A nanobody against a putative Se/S carrier protein-like domain

The surface this nanobody covers is a stretch of helix and neighbouring strands on a putative Se/S carrier protein-like domain-containing protein from Tissierellia. All structures and changes in binding described here are computed, not measured.

The target sequence, possibly one domain of the protein: MIKEEFCVAVFNSTNHAIQGERILKDRNIKIKVIPTPREITASCGLSIRFDKNFLEEVLSCIQSTSLNIKGIYEIMRENGKRIVSKVY

The starting nanobody: QVQLVESGGGSVQAGGSLRLSCAASGNISGIRTYGWFRQAPGKEREGVAALNLLLGTTYYADSVKGRFTVSLDNAKNTVYLQMNSLKPEDTALYYCAAALYYILKGNLDESQVAYWGQGTQVTVSA

Numbering runs sequentially along each chain, without an antibody scheme. The target's helix presents Leu55, Glu56, Leu59, Ile62 and Gln63, and its strands present Glu74, Lys86, Val87 and Tyr88. Both chains have a Leu55. Mutations are always in the binder, and each mutant is built on and compared with the working design, the best so far.

The first mutant combines L55R and L104R. The binder's Leu55, in CDR2, rests on target Glu56 and Leu59. Its Leu104, in CDR3, packs against target Leu59, Ile62, Gln63 and Tyr88, with a backbone hydrogen bond to Gln63. The predicted verdict is strongly detrimental. No reliable pose emerges, perhaps because charged side chains suit this largely nonpolar patch poorly.

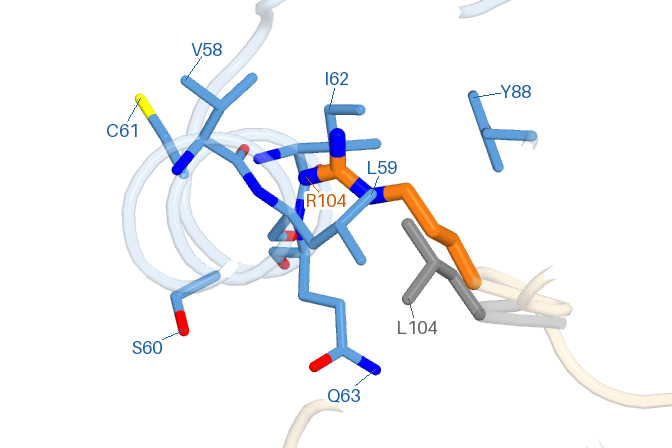
L104R laid onto the earlier pose near target Leu59, Ile62, Gln63 and Tyr88, with the old side chain gray, the new one orange and target residues blue. Each close-up shows one of several predicted models, with close polar atoms joined by dashes; only those that persist from model to model count as bonds in the text.

Next, L55V shortens the same CDR2 leucine, while Y101F removes the hydroxyl from a CDR3 tyrosine lying on target Lys86 and Val87. The expectation is that the pair weakens binding. The pose is uncertain; valine may reach the helix less well, but either mutation could be responsible.

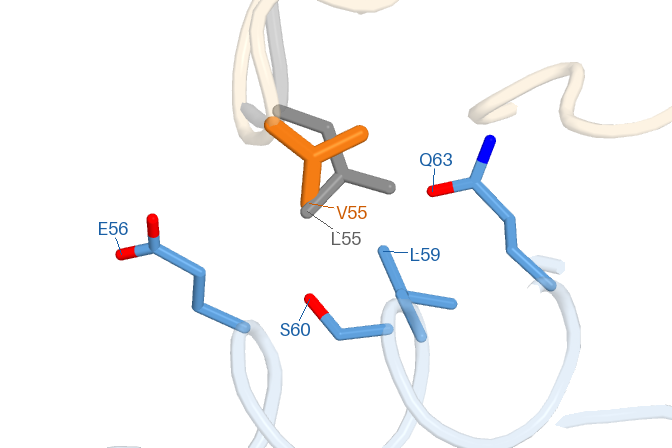
L55V beside target Glu56 and Leu59.

R32S replaces the CDR1 arginine that forms a salt bridge with target Glu74 and packs on Val87. With it, L100N changes a leucine that only grazes target Lys86 and Val87. The calculation estimates greatly diminished binding and gives no dependable pose. Serine has neither arginine's charge nor its reach, a plausible cause.

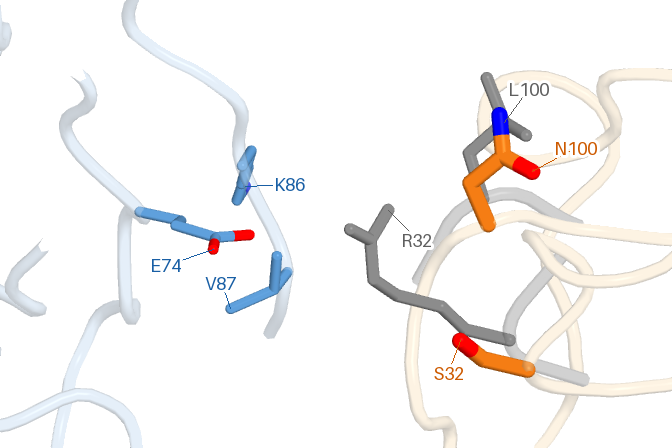
R32S and L100N near target Glu74, Lys86 and Val87.

L100R and Y101I alter the two CDR3 residues facing target Lys86 and Val87, the first lightly and the second closely. Benchmarked against the working design, this mutant ranks higher for predicted binding, and both mutations are carried forward. The binder's Arg100 still only brushes those residues, and Ile101 packs on both. A compact, β-branched side chain may suit the strand, though the contacts do not explain the gain.

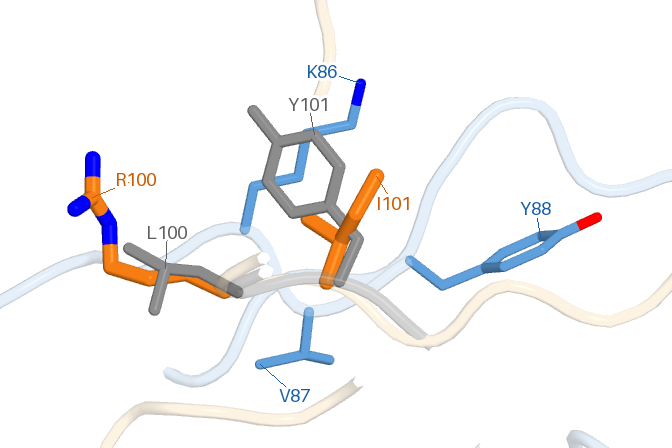
Y101I and L100R beside target Lys86, Val87 and Tyr88.

R32P removes the arginine paired with target Glu74, and L54F enlarges a CDR2 leucine resting on target Leu55 and Glu56. This mutant should bind much less avidly than the working design. Pro32 makes no lasting contact, and the pose shifts: Phe54 lies on target Glu56 and Leu59, the binder's Leu55 loses target Leu59, and its Tyr102 picks up target Leu55. Both the lost arginine and the displacement of CDR2 probably matter.

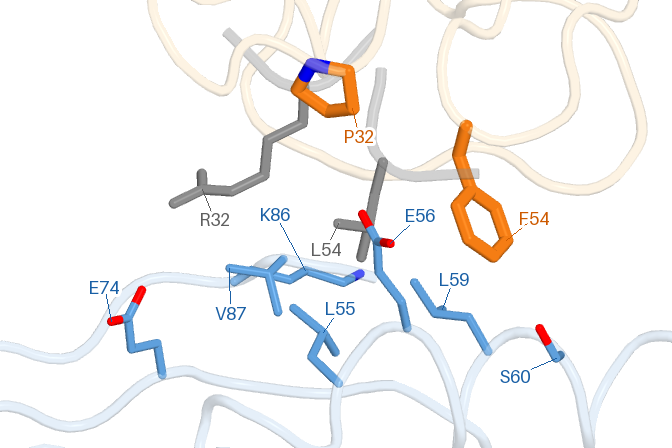
L54F and R32P with target Leu55, Glu56, Leu59, Glu74 and Val87.

L55I reshapes the binder leucine on target Glu56 and Leu59. Its companion, Y102I, replaces a CDR3 tyrosine that packs on target Leu59 and Val87 and shares a backbone-to-backbone hydrogen bond with Val87. The modelled grip loosens sharply, leaving no trustworthy pose. Both replacements are hydrophobic, which suggests that shape matters at one or both sites.

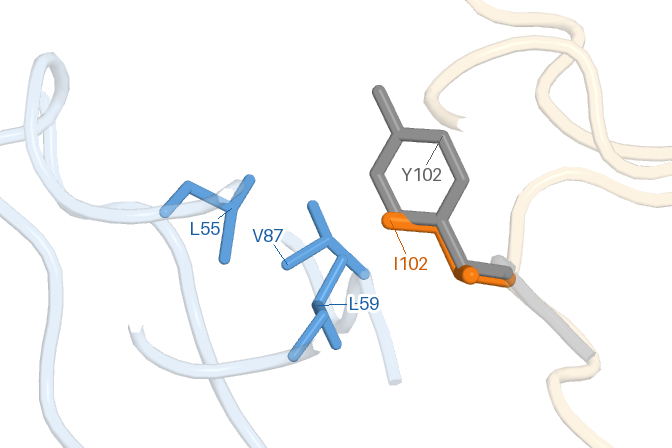
Y102I near target Leu55, Leu59 and Val87.

I101Q puts an amide where isoleucine meets target Lys86 and Val87, and L104W puts a large ring where leucine meets target Leu59, Ile62, Gln63 and Tyr88. The computed verdict is heavily unfavorable. The complex has no settled arrangement; glutamine may give up nonpolar packing, and tryptophan may be too bulky.

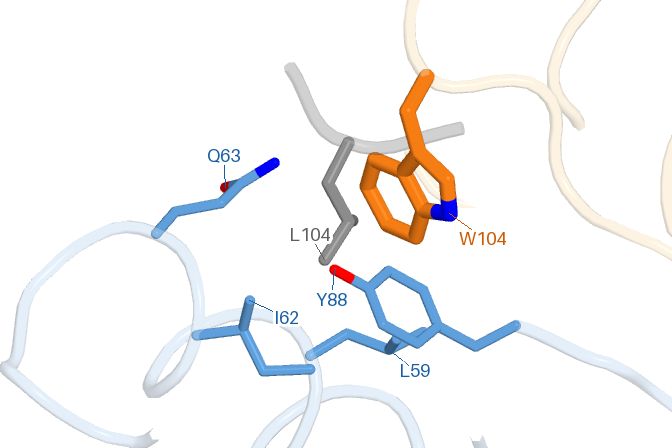
L104W near target Leu59, Ile62, Gln63 and Tyr88.

T57S trims a CDR2 threonine that skims target Gln63, while Y102Q replaces the ring on target Leu59 and Val87. The forecast is that they weaken binding severely. Without a credible pose the cause is uncertain, but losing the well-packed ring seems likelier than losing a peripheral methyl group.

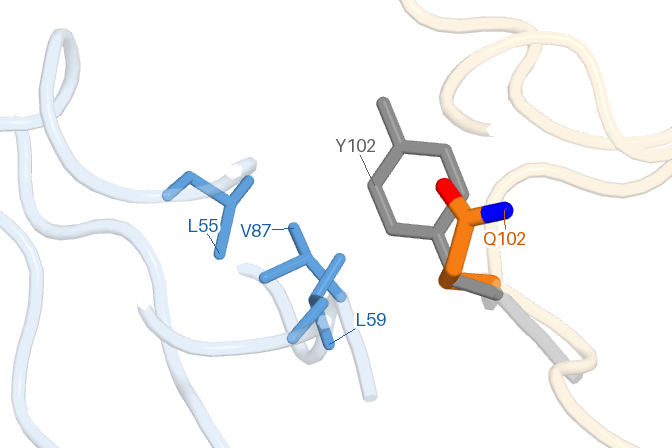
Y102Q near target Leu55, Leu59 and Val87.

I101H and L104F bring rings to the aliphatic positions that touch, respectively, target Lys86 and Val87 and the patch around target Ile62 and Tyr88. The model estimates a steep fall in binding and cannot place the nanobody with confidence. Position 104 may lack room for anything larger than leucine, although every change there has come with a second mutation.

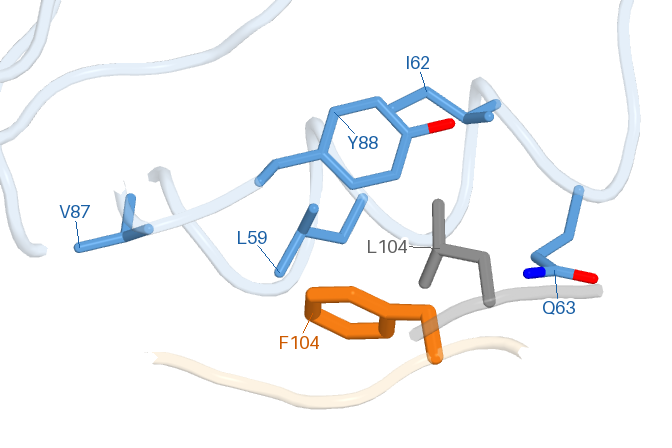
L104F near target Leu59, Ile62, Gln63, Val87 and Tyr88.

Y102W enlarges the ring on target Leu59 and Val87, and K105Y replaces a CDR3 lysine lying against target Gln63. Set against the working design, the mutant ranks far lower for predicted binding. Its pose is unresolved. Two larger side chains may crowd the loop against the helix.

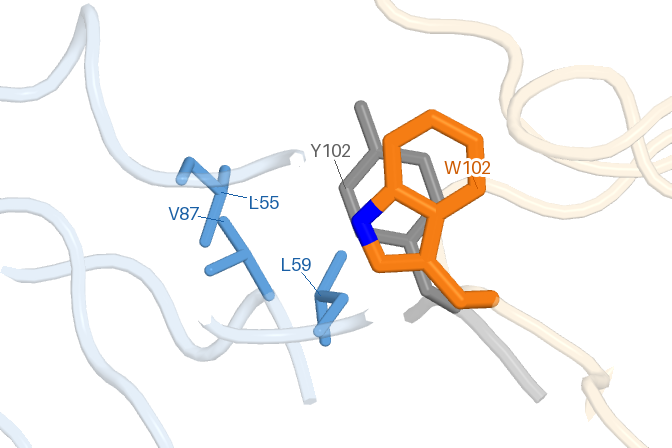
Y102W near target Leu55, Leu59 and Val87.

R100N changes the arginine that brushes target Lys86 and Val87, and I101Y restores tyrosine in place of the isoleucine packed on them. This mutant should bind less avidly than the working design. Asn100 keeps the light contacts, but Tyr101 packs only on target Lys86. Losing Val87 fits a preference for isoleucine, though the arginine may also contribute.

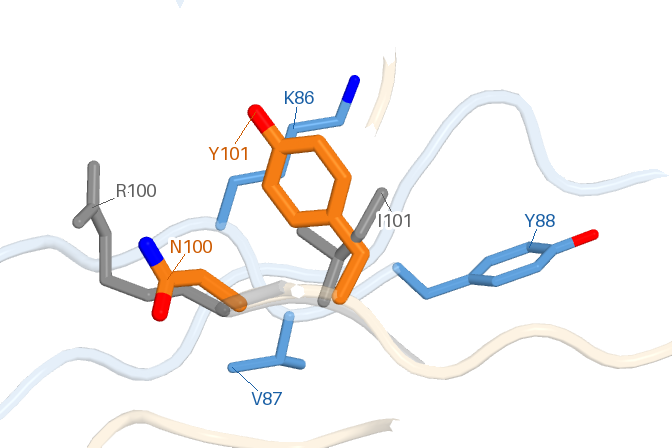
I101Y and R100N beside target Lys86, Val87 and Tyr88.

A99F and I103V change two CDR3 residues with no persistent target contact. The predicted grip tightens, and both join the working design. Neither new side chain touches the target steadily, but the binder's Lys105 gains a backbone hydrogen bond to target Gln63. The effect may be indirect, through the shape of the loop.

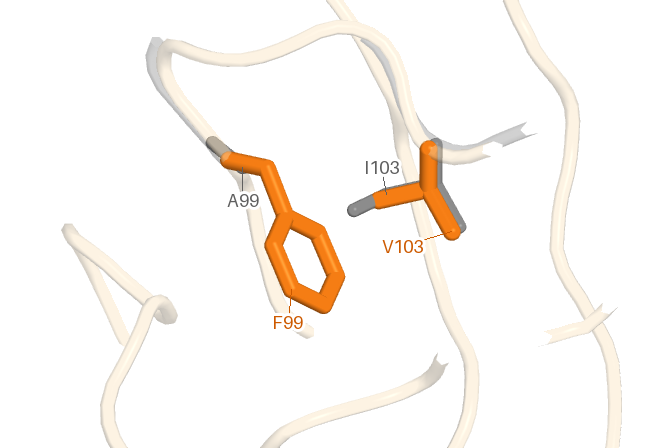
A99F and I103V, with no target residue close enough to be drawn.

T33S alters a CDR1 threonine that stays off the target, and R100K swaps the cation at the fringe of target Lys86 and Val87. The predicted verdict is inconsequential, so the working design stands. Lys100 makes the same glancing contacts as arginine. The binder's Lys105 loses its backbone hydrogen bond to target Gln63, which suggests that this bond counts for little alone.

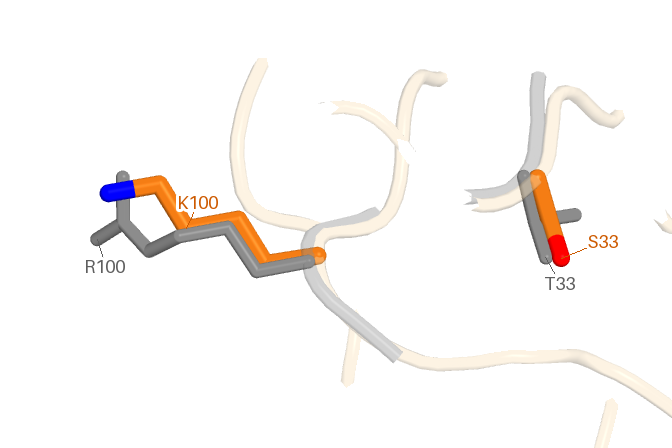
R100K and T33S, with no target residue close enough to be drawn.

L54D puts an acid in place of the leucine on target Leu55 and Glu56, while I101L reshapes the isoleucine that now touches target Lys86, Val87 and Tyr88. The pair is expected to weaken binding greatly. Leu101 keeps all those partners, but Asp54 leaves target Leu55 and scarcely reaches Glu56, and the backbone bond from binder Lys105 to target Gln63 disappears. Aspartate is the likelier cause, since it gives up nonpolar packing and sets one negative charge near another.

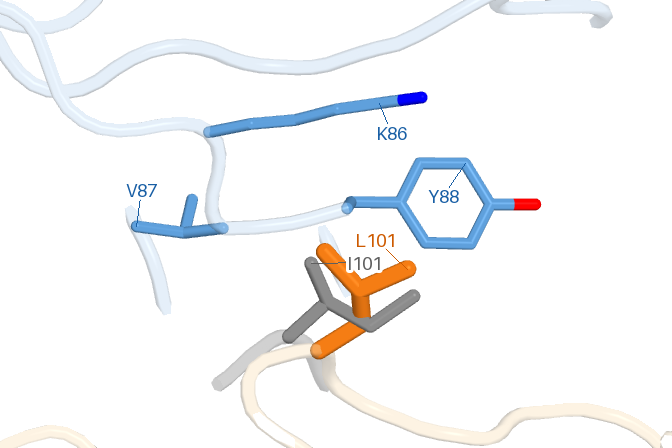
I101L beside target Lys86, Val87 and Tyr88.

R100L returns leucine to the edge of target Lys86 and Val87, and Y102V shrinks the tyrosine spanning target Leu59 and Val87. The calculation estimates much diminished binding. Leu100 grazes only target Lys86. Val102 keeps target Leu59 and the backbone bond to Val87 but no longer packs on Val87, and binder Lys105 loses its packing on target Ile62 and its backbone bond to Gln63. Valine seems too short to bridge helix and strand.

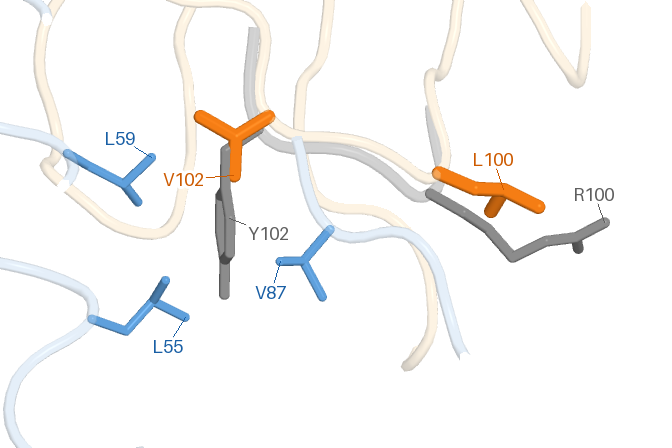
Y102V and R100L near target Leu55, Leu59 and Val87.

T33S is paired with L108F in CDR3; neither original residue has a steady target contact. Compared with the working design, this mutant ranks higher for predicted binding, and both mutations are kept. The new side chains also stay off the target, yet binder Tyr102 gains target Leu55 and binder Asn107 gains target Tyr88. Binder Lys105 loses its contacts with target Ile62 and its backbone bond to Gln63. The loop appears to settle differently. T33S brought no gain alongside R100K, which hints at Phe108 without isolating it.

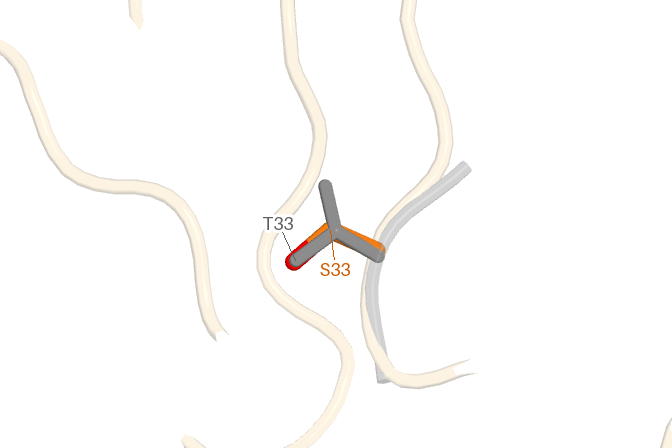
T33S, with no target residue close enough to be drawn.

This mutant is the best overall. It carries T33S, A99F, L100R, Y101I, I103V and L108F, has a confidently modelled interface, and is predicted to bind far better than the start.

Its sequence: QVQLVESGGGSVQAGGSLRLSCAASGNISGIRSYGWFRQAPGKEREGVAALNLLLGTTYYADSVKGRFTVSLDNAKNTVYLQMNSLKPEDTALYYCAAFRIYVLKGNFDESQVAYWGQGTQVTVSA

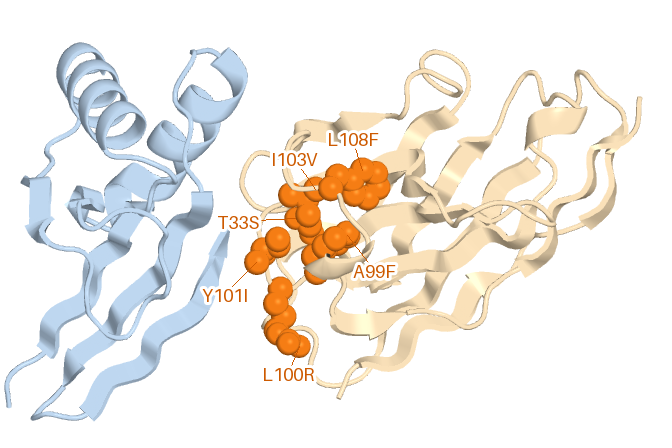
The final complex, target pale blue and binder pale orange, with side chains that differ from the start as orange spheres.

The predictions favor a mostly nonpolar surface spanning the target's helix and strand, though paired mutations leave each single preference an inference. In CDR3, they favor tyrosine at 102, covering target Leu55, Leu59 and Val87 with a backbone bond to Val87; isoleucine at 101, on target Lys86, Val87 and Tyr88; and leucine at 104, against target Ile62, Gln63 and Tyr88. Binder Asn107 adds packing on target Tyr88. In CDR2, leucines at 54 and 55 cover target Leu55, Glu56 and Leu59. Binder Arg32 is worth keeping, although in the final model it packs on target Val87 without the salt bridge to Glu74.

The predictions disfavor charge at binder positions 54, 55 and 104, rings at 54 and 104, and every tested replacement of Arg32 or Tyr102. Binder position 100 appears to accept arginine or lysine. The more promising places to vary are CDR3 positions just off the interface, such as 99, 103 and 108, which may shape how the contacting residues sit.